Editing a nanobody against an archaeal PRC-barrel protein

The target was a PRC-barrel domain-containing protein from Archaea, possibly a single domain of it, with this sequence: MLEEASELMGLQVYTSAGIYLGNVTNLVIDIDKKKVEGLFINETNPLLVEESKAVSVPFRWIQSIGDIIILRYFPKRVSSKKPAAKI

The starting binder was a 119-residue nanobody (VHH): EVQLVESGGGVVQPGGSLRLSCAASGSISGIQAMAWYRQAPGKQRELVALIASQGRSASADSVKGRFTISRVNAKDTVYLQMNSLRPEDTALYYCYMTTRQGSKWNIYWGQGTLVTVSS

Here is the predicted structure of the unmutated complex.
């Protein structure tokens, strides 16, 4: 599981709309369950994420993994006029 | 005015093969990704395979090992080779492309080509 997860490092990530998000730079791992919980992308496409800020993408949002990663869900971009309150 | 035109759909027996193709009509530039989606009766449209402009690709788990997406360099043409077809692959298959010029993204859909897998 963890050794296979290293193959995700460096892969390009695309939204379901075919828009490039960024490359996997790190993984989020649940040590107790020995499972990958998410992908960490340090530099993101500024068209999708303001200021190219880093994001963590839950693993359950992944649609497909091949030579690239395709997400089934990602917000197209921040369109809120105000910061999100509490979620 | 760009339109995507699919071809290659048809009726085939289980275990058979089909090759879908899709080309853009008109001038299209800045292609970022090309893909095939499908929609079976009573189901939502789902991704089948996507190929990035550099040629790297991924496909849905349900078609891995059976379907291969490819593109022709220097052309706006994408293919889907479908082998070992199953009745559950019956669907309307849509061509999909995204383009980028600077900060502007455009999305194009084809009208779909029907694939029916039945004995």
């Amino acid at each position: 599981m963890l050794e296979e997860a290293s193959e995700l490092m460096g892969l390009q990530v695309y939204t379901s709309a075919g828009i490039y998000l960024g490359n996997v730079t790190n993984l989020v791992i649940d040590i107790d369950k020995k499972k990958v919980e998410g992908l960490f992308i340090n530099e993101t496409n500024p068209l999708l994420v303001e200021e190219s800020k880093a994001v963590s993408v839950p693993f359950r949002w992944i649609q497909s993994i091949g030579d690239i990663i395709i997400l089934r869900y990602f917000p197209k971009r921040v369109s809120s006029k105000k910061p999100a309150a509490k979620i | 005015e760009v339109q995507l035109v699919e071809s290659g759909g048809g009726v085939v027996q289980p275990g058979g093969s089909l090759r879908l193709s899709c080309a853009a009509s008109g001038s299209i530039s800045g292609i970022q990704a090309m893909a095939w989606y499908r929609q079976a009766p009573g189901k939502q449209r789902e991704l089948v395979a996507l190929i990035a402009s550099q040629g790297r690709s991924a496909s849905a788990d349900s078609v891995k090992g059976r379907f291969t997406i490819s593109r022709v360099n220097a052309k706006d043409t994408v293919y889907l080779q479908m082998n070992s077809l199953r009745p559950e692959d019956t669907a309307l298959y849509y061509c999909y492309m995204t383009t980028r010029q600077g900060s502007k993204w455009n999305i194009y859909w084809g009208q779909g080509t029907l694939v029916t897998v039945s004995s």

Residues are numbered sequentially along each chain, without an antibody numbering scheme. None of these binders was made or assayed, so all structures and binding effects are computed predictions.

The site combined strand residues of the target, including Y14, S64, I65 and I70, with loop residues such as S16 to Y20, L47, D67 and I68. The binder's CDR2 lay against target Y14, D67, I68 and I70, while its CDR3 reached target A17, I19 and L47. In the binder's framework, Y37 and K64 hydrogen-bonded to the backbone of target S16 and I65, respectively, and the binder's own L47 rested on target I70. Each new design was built from the best so far, called the working design, and compared with it. All edits were in the binder.

The first design carried L50I, in CDR2, where leucine packed against target I70. Engineered into the working design, the edit was predicted to loosen binding, and it was not kept. The complex could not be modelled with confidence. Isoleucine is as hydrophobic as leucine but branches closer to the backbone, so shape may have mattered here.

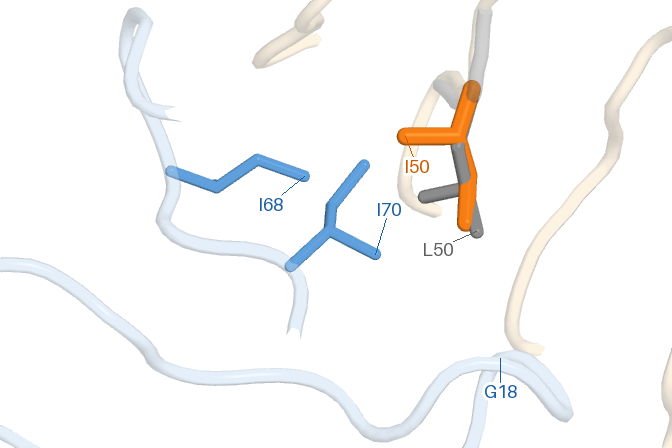
L50I overlaid on the earlier pose near target G18, I68 and I70, with the old side chain gray, the new one orange and target residues blue. Here and below, any dashes link polar atoms that lie close in one sampled model; a bond that most other predictions lack is treated as absent in the text.

The next design replaced the same leucine, still against target I70, through L50S. Its predicted affinity was compromised, and the working design stood. No reliable pose emerged. A small, polar serine would probably leave unfilled space beside a hydrophobic strand residue.

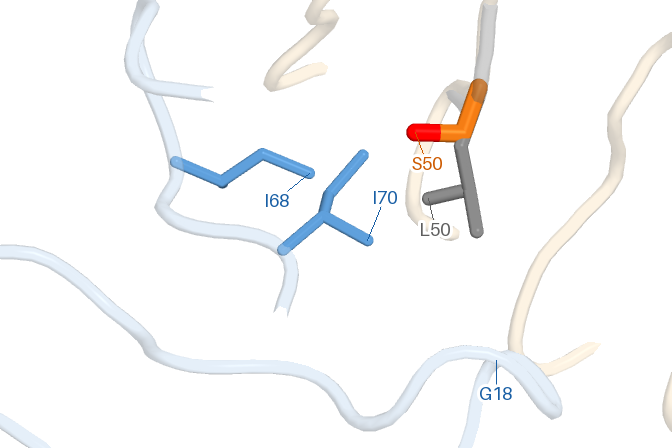
L50S overlaid on the earlier pose, with target G18, I68 and I70.

T98D altered a CDR3 threonine that only grazed target A17 and G18. Predicted binding went down relative to the working design, and the edit was dropped. The binder's placement became uncertain. One plausible reason is that a carboxylate pays heavily for shedding water, and these small, uncharged loop residues offered no opposite charge in return.

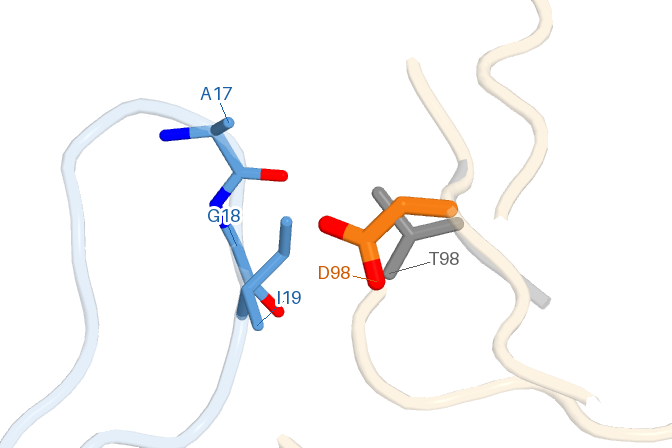
T98D overlaid on the earlier pose, with target A17, G18 and I19.

L50R put a long, positively charged side chain where leucine met target I70. This pushed predicted binding downward, so leucine stayed. Again there was no trustworthy pose. Arginine may have been too long and too polar for that hydrophobic surface.

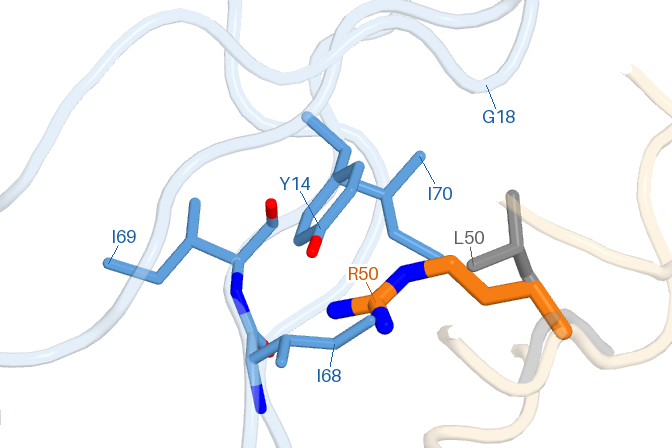
L50R overlaid on the earlier pose, with target Y14, G18, I68, I69 and I70.

R56F changed a CDR2 arginine that lay against target D67 and I68. With phenylalanine in the binder, predicted affinity fell, and the edit was discarded. The model did not settle on a dependable arrangement. Arginine can offer a positive charge to an aspartate and a flexible carbon chain to an isoleucine, a combination that a neutral ring presumably could not reproduce.

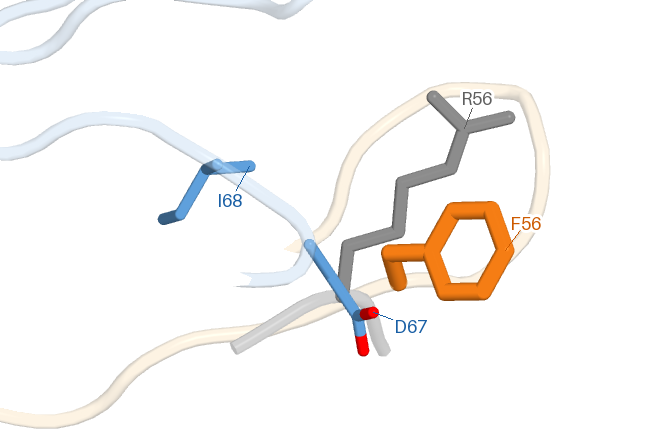
R56F shown with target D67 and I68.

Q54Y, also in CDR2, replaced a glutamine that just brushed target Q12. In the modelled complex it was roughly affinity-neutral, and the working design was unchanged. The tyrosine made no consistent contact with the target, suggesting that this position lay at the rim, with little to gain or lose.

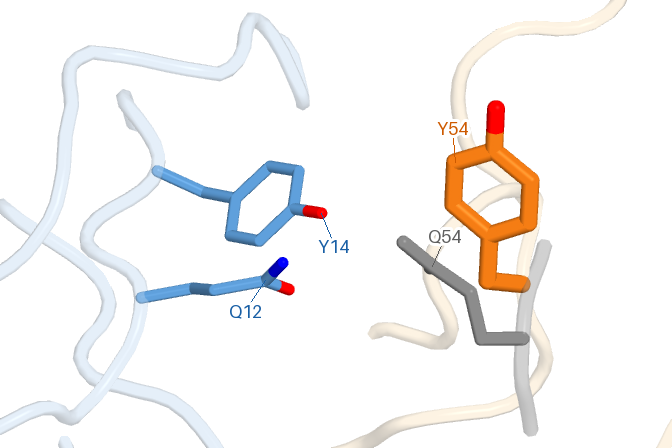
Q54Y shown with target Q12 and Y14.

L50D introduced a short acid in place of the leucine on target I70. It was predicted to weaken the binder's hold and was set aside. Its pose was uncertain, but both lost hydrophobic packing and the cost of burying a charge could have contributed.

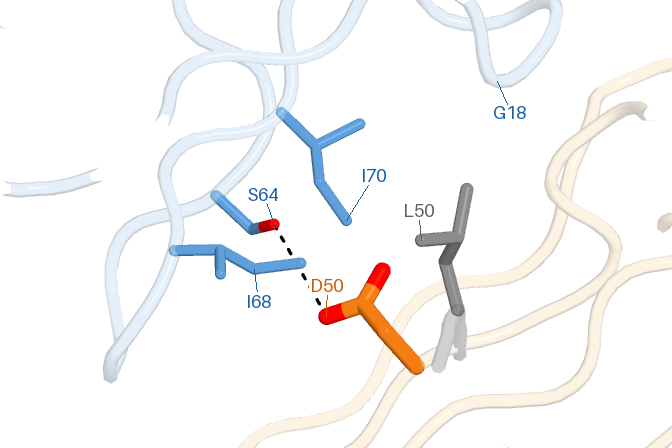
L50D shown with target G18, S64, I68 and I70.

The next design combined Q32E in CDR1 with N106D in CDR3. Q32 had made only glancing contact with target G18, and N106 had no lasting contact. Predicted affinity improved, and the pair entered the working design. E32 now packed against target Y20, while D106 still had no regular partner. Elsewhere, binder R100 gained a hydrogen bond to target N45, and binder L50 lost its packing on target I70. The interface seemed to have shifted, but neither edit was tried alone, so neither could be given the credit.

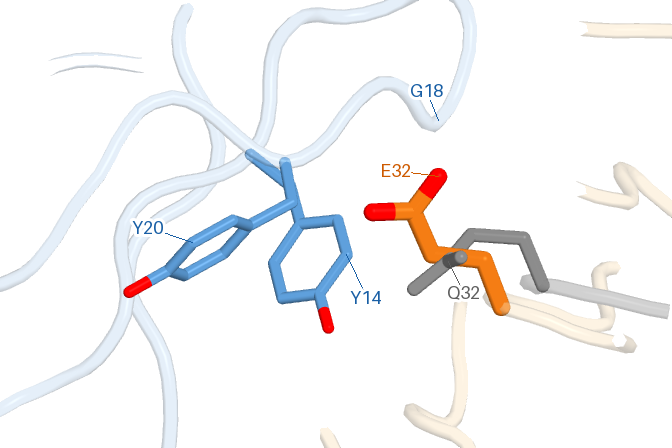
Q32E shown with target Y14, G18 and Y20.

R56W was made on this new background, where the arginine packed against target D67. Predicted binding was far below that of the working design, and arginine was retained. No convincing pose was found. As with phenylalanine, a rigid, neutral ring seemed a poor substitute for a flexible cation beside an acidic residue.

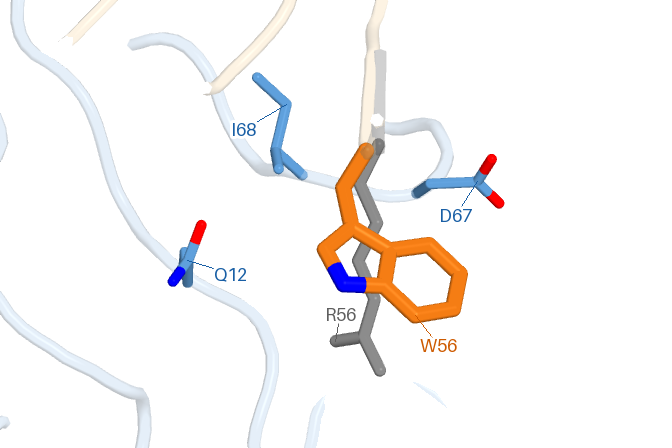
R56W shown with target Q12, D67 and I68.

L50V shortened the leucine, which by now rested on target Y14. The edit drove predicted binding sharply downward and was not adopted. The binder could not be placed reliably. Since isoleucine had also fared poorly, hydrophobicity alone appeared insufficient, and leucine's particular reach and branching probably mattered.

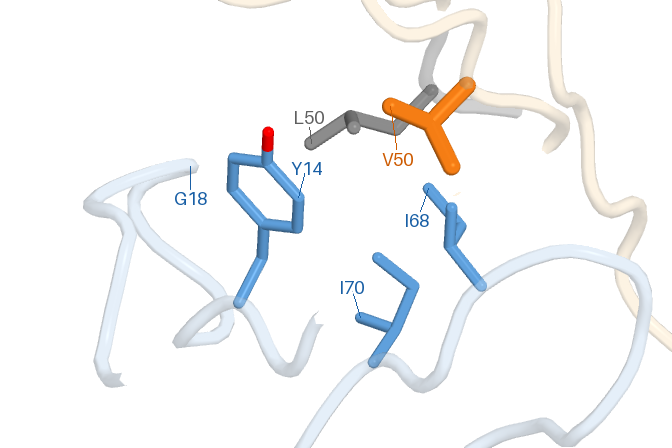
L50V shown with target Y14, G18, I68 and I70.

S57D altered a CDR2 serine whose backbone hydrogen-bonded to the backbone of target D67. When aspartate was put there, predicted affinity fell, and the working design stood. The backbone bond survived, but the new carboxylate sat close to that of D67, making repulsion a likely cause. Binder R100 also lost its hydrogen bond to target N45 and its packing on target L47.

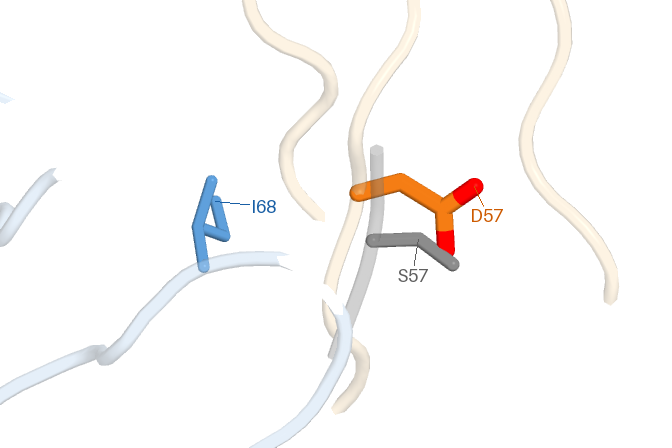
S57D shown with target I68.

T98V replaced a threonine that, in the working design, hydrogen-bonded to the backbone of target G18. The change was predicted to enhance affinity and was carried forward. Valine, similar in shape but with a methyl group in place of the hydroxyl, packed against G18. Binder L50 regained target I70, although binder E32 left target Y20 and binder R100 lost its bond to target N45. Together with the earlier aspartate result, this suggested that nonpolar packing suited this loop better than a polar side chain did.

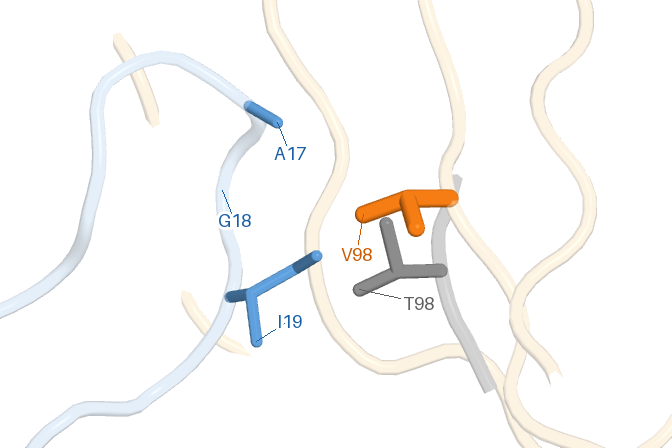
T98V shown with target A17, G18 and I19.

R100I changed a CDR3 arginine that packed on target L47. Built into the working design, it tightened predicted binding and was kept. Isoleucine packed on the same leucine, while binder W105 lost its contact there. With the bond to target N45 already gone, arginine's charged tip may have contributed little, and a wholly nonpolar side chain probably made a better partner for leucine.

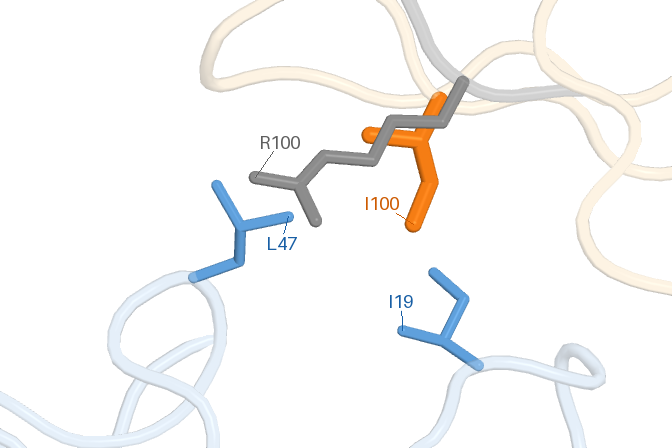
R100I shown with target I19 and L47.

Y96G removed a CDR3 tyrosine that both packed on target A17 and hydrogen-bonded to its backbone. Predicted affinity was severely compromised, and the edit was rejected. Glycine made no sustained contact. Binder E32 moved from target I19 to Y14, binder L50 moved from target I70 to Y14, and binder R56 lost target I68. Such widespread changes suggested that the tyrosine helped to position the whole binder.

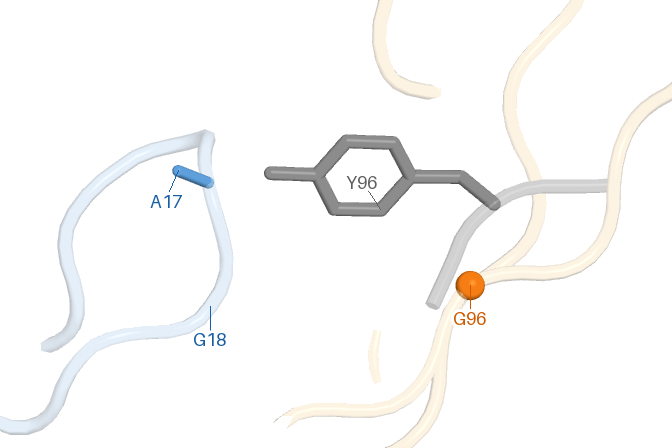
Y96G shown with target A17 and G18.

S57N revisited the serine paired through its backbone with target D67. Predicted binding was about level with the working design, so serine remained. Asparagine preserved the backbone hydrogen bond. Because it resembles aspartate in size but is neutral, the result supported charge as the explanation for S57D, although the backgrounds differed.

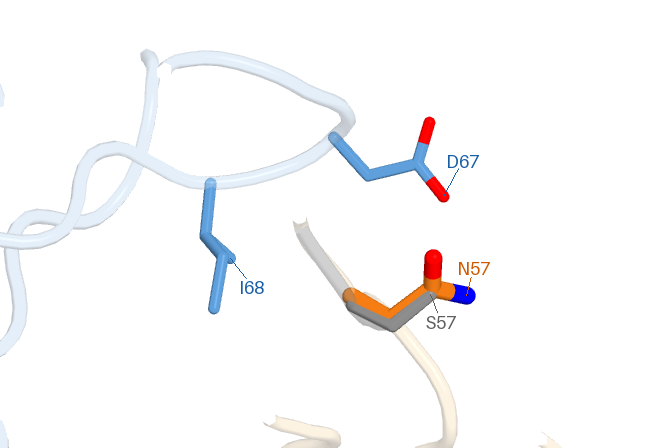
S57N shown with target D67 and I68.

Y96T put a short, hydroxyl-bearing side chain in place of the tyrosine that packed on and hydrogen-bonded to target A17. It sent predicted binding steeply downward and was not retained. Threonine formed no stable contact. Binder E32 again exchanged target I19 for Y14, binder L50 gained target Y14, and binder R56 lost target I68. A hydroxyl apparently achieved little without the ring to extend its reach and supply packing.

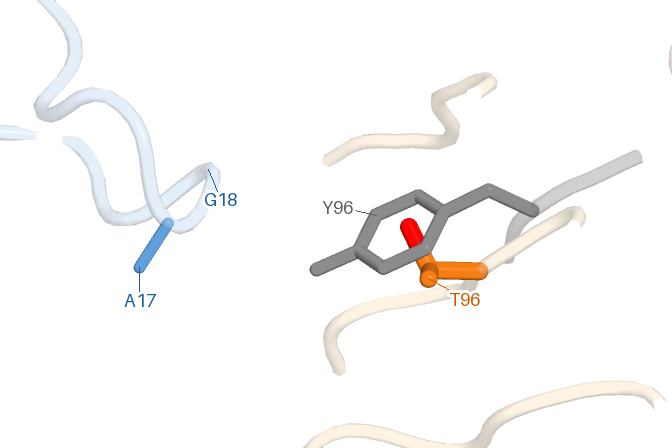
Y96T shown with target A17 and G18.

A58Y enlarged a CDR2 alanine that sat against target I68 and I70. For the complex, this was predicted to be a strongly affinity-reducing change, and alanine stayed. The pose was left in doubt. A methyl group fitted against these isoleucines, and a tyrosine ring probably had no room.

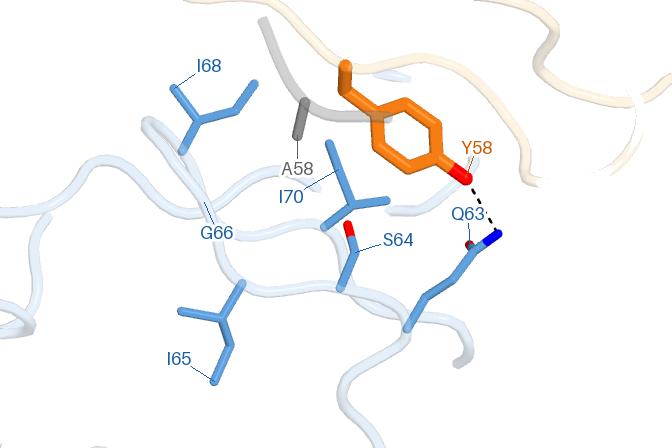
A58Y shown with target Q63, S64, I65, G66, I68 and I70.

The best design overall therefore carried Q32E, T98V, R100I and N106D. It was predicted to bind far better than the starting nanobody, and its interface was modelled with confidence. Binder E32 packed on target I19 and hydrogen-bonded to the backbone of target Y20, binder V98 lay against target G18 and I19, and binder W105 met target I19, L48 and K76.

Its sequence was: EVQLVESGGGVVQPGGSLRLSCAASGSISGIEAMAWYRQAPGKQRELVALIASQGRSASADSVKGRFTISRVNAKDTVYLQMNSLRPEDTALYYCYMVTIQGSKWDIYWGQGTLVTVSS

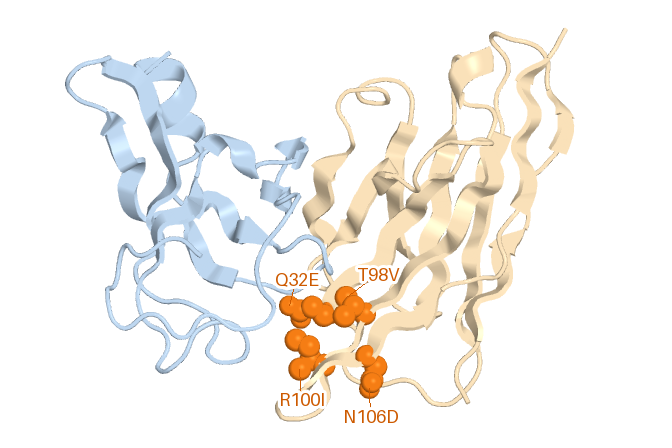
The final complex, with the target pale blue, the binder pale orange and side chains that differ from the start as orange spheres.

For this target, the predictions favored close nonpolar packing supported by hydrogen bonds to the target's backbone. Along the loop from target S16 to Y20, they favored tyrosine at binder position 96 and valine at 98, with isoleucine at 100 against nearby target L47. Around target D67, I68 and I70, they favored leucine specifically at binder position 50, arginine at 56, a neutral residue at 57 and a small one at 58. Glutamate at 32 and aspartate at 106 were supported only as a pair. Binder Y37, L47, A52, K64 and W105 also contributed contacts but were never varied, and position 54 appeared tolerant. The predictions argued against shrinking binder Y96, replacing L50 even conservatively, putting aromatic rings at 56 or 58, and placing an acid at 57 or 98.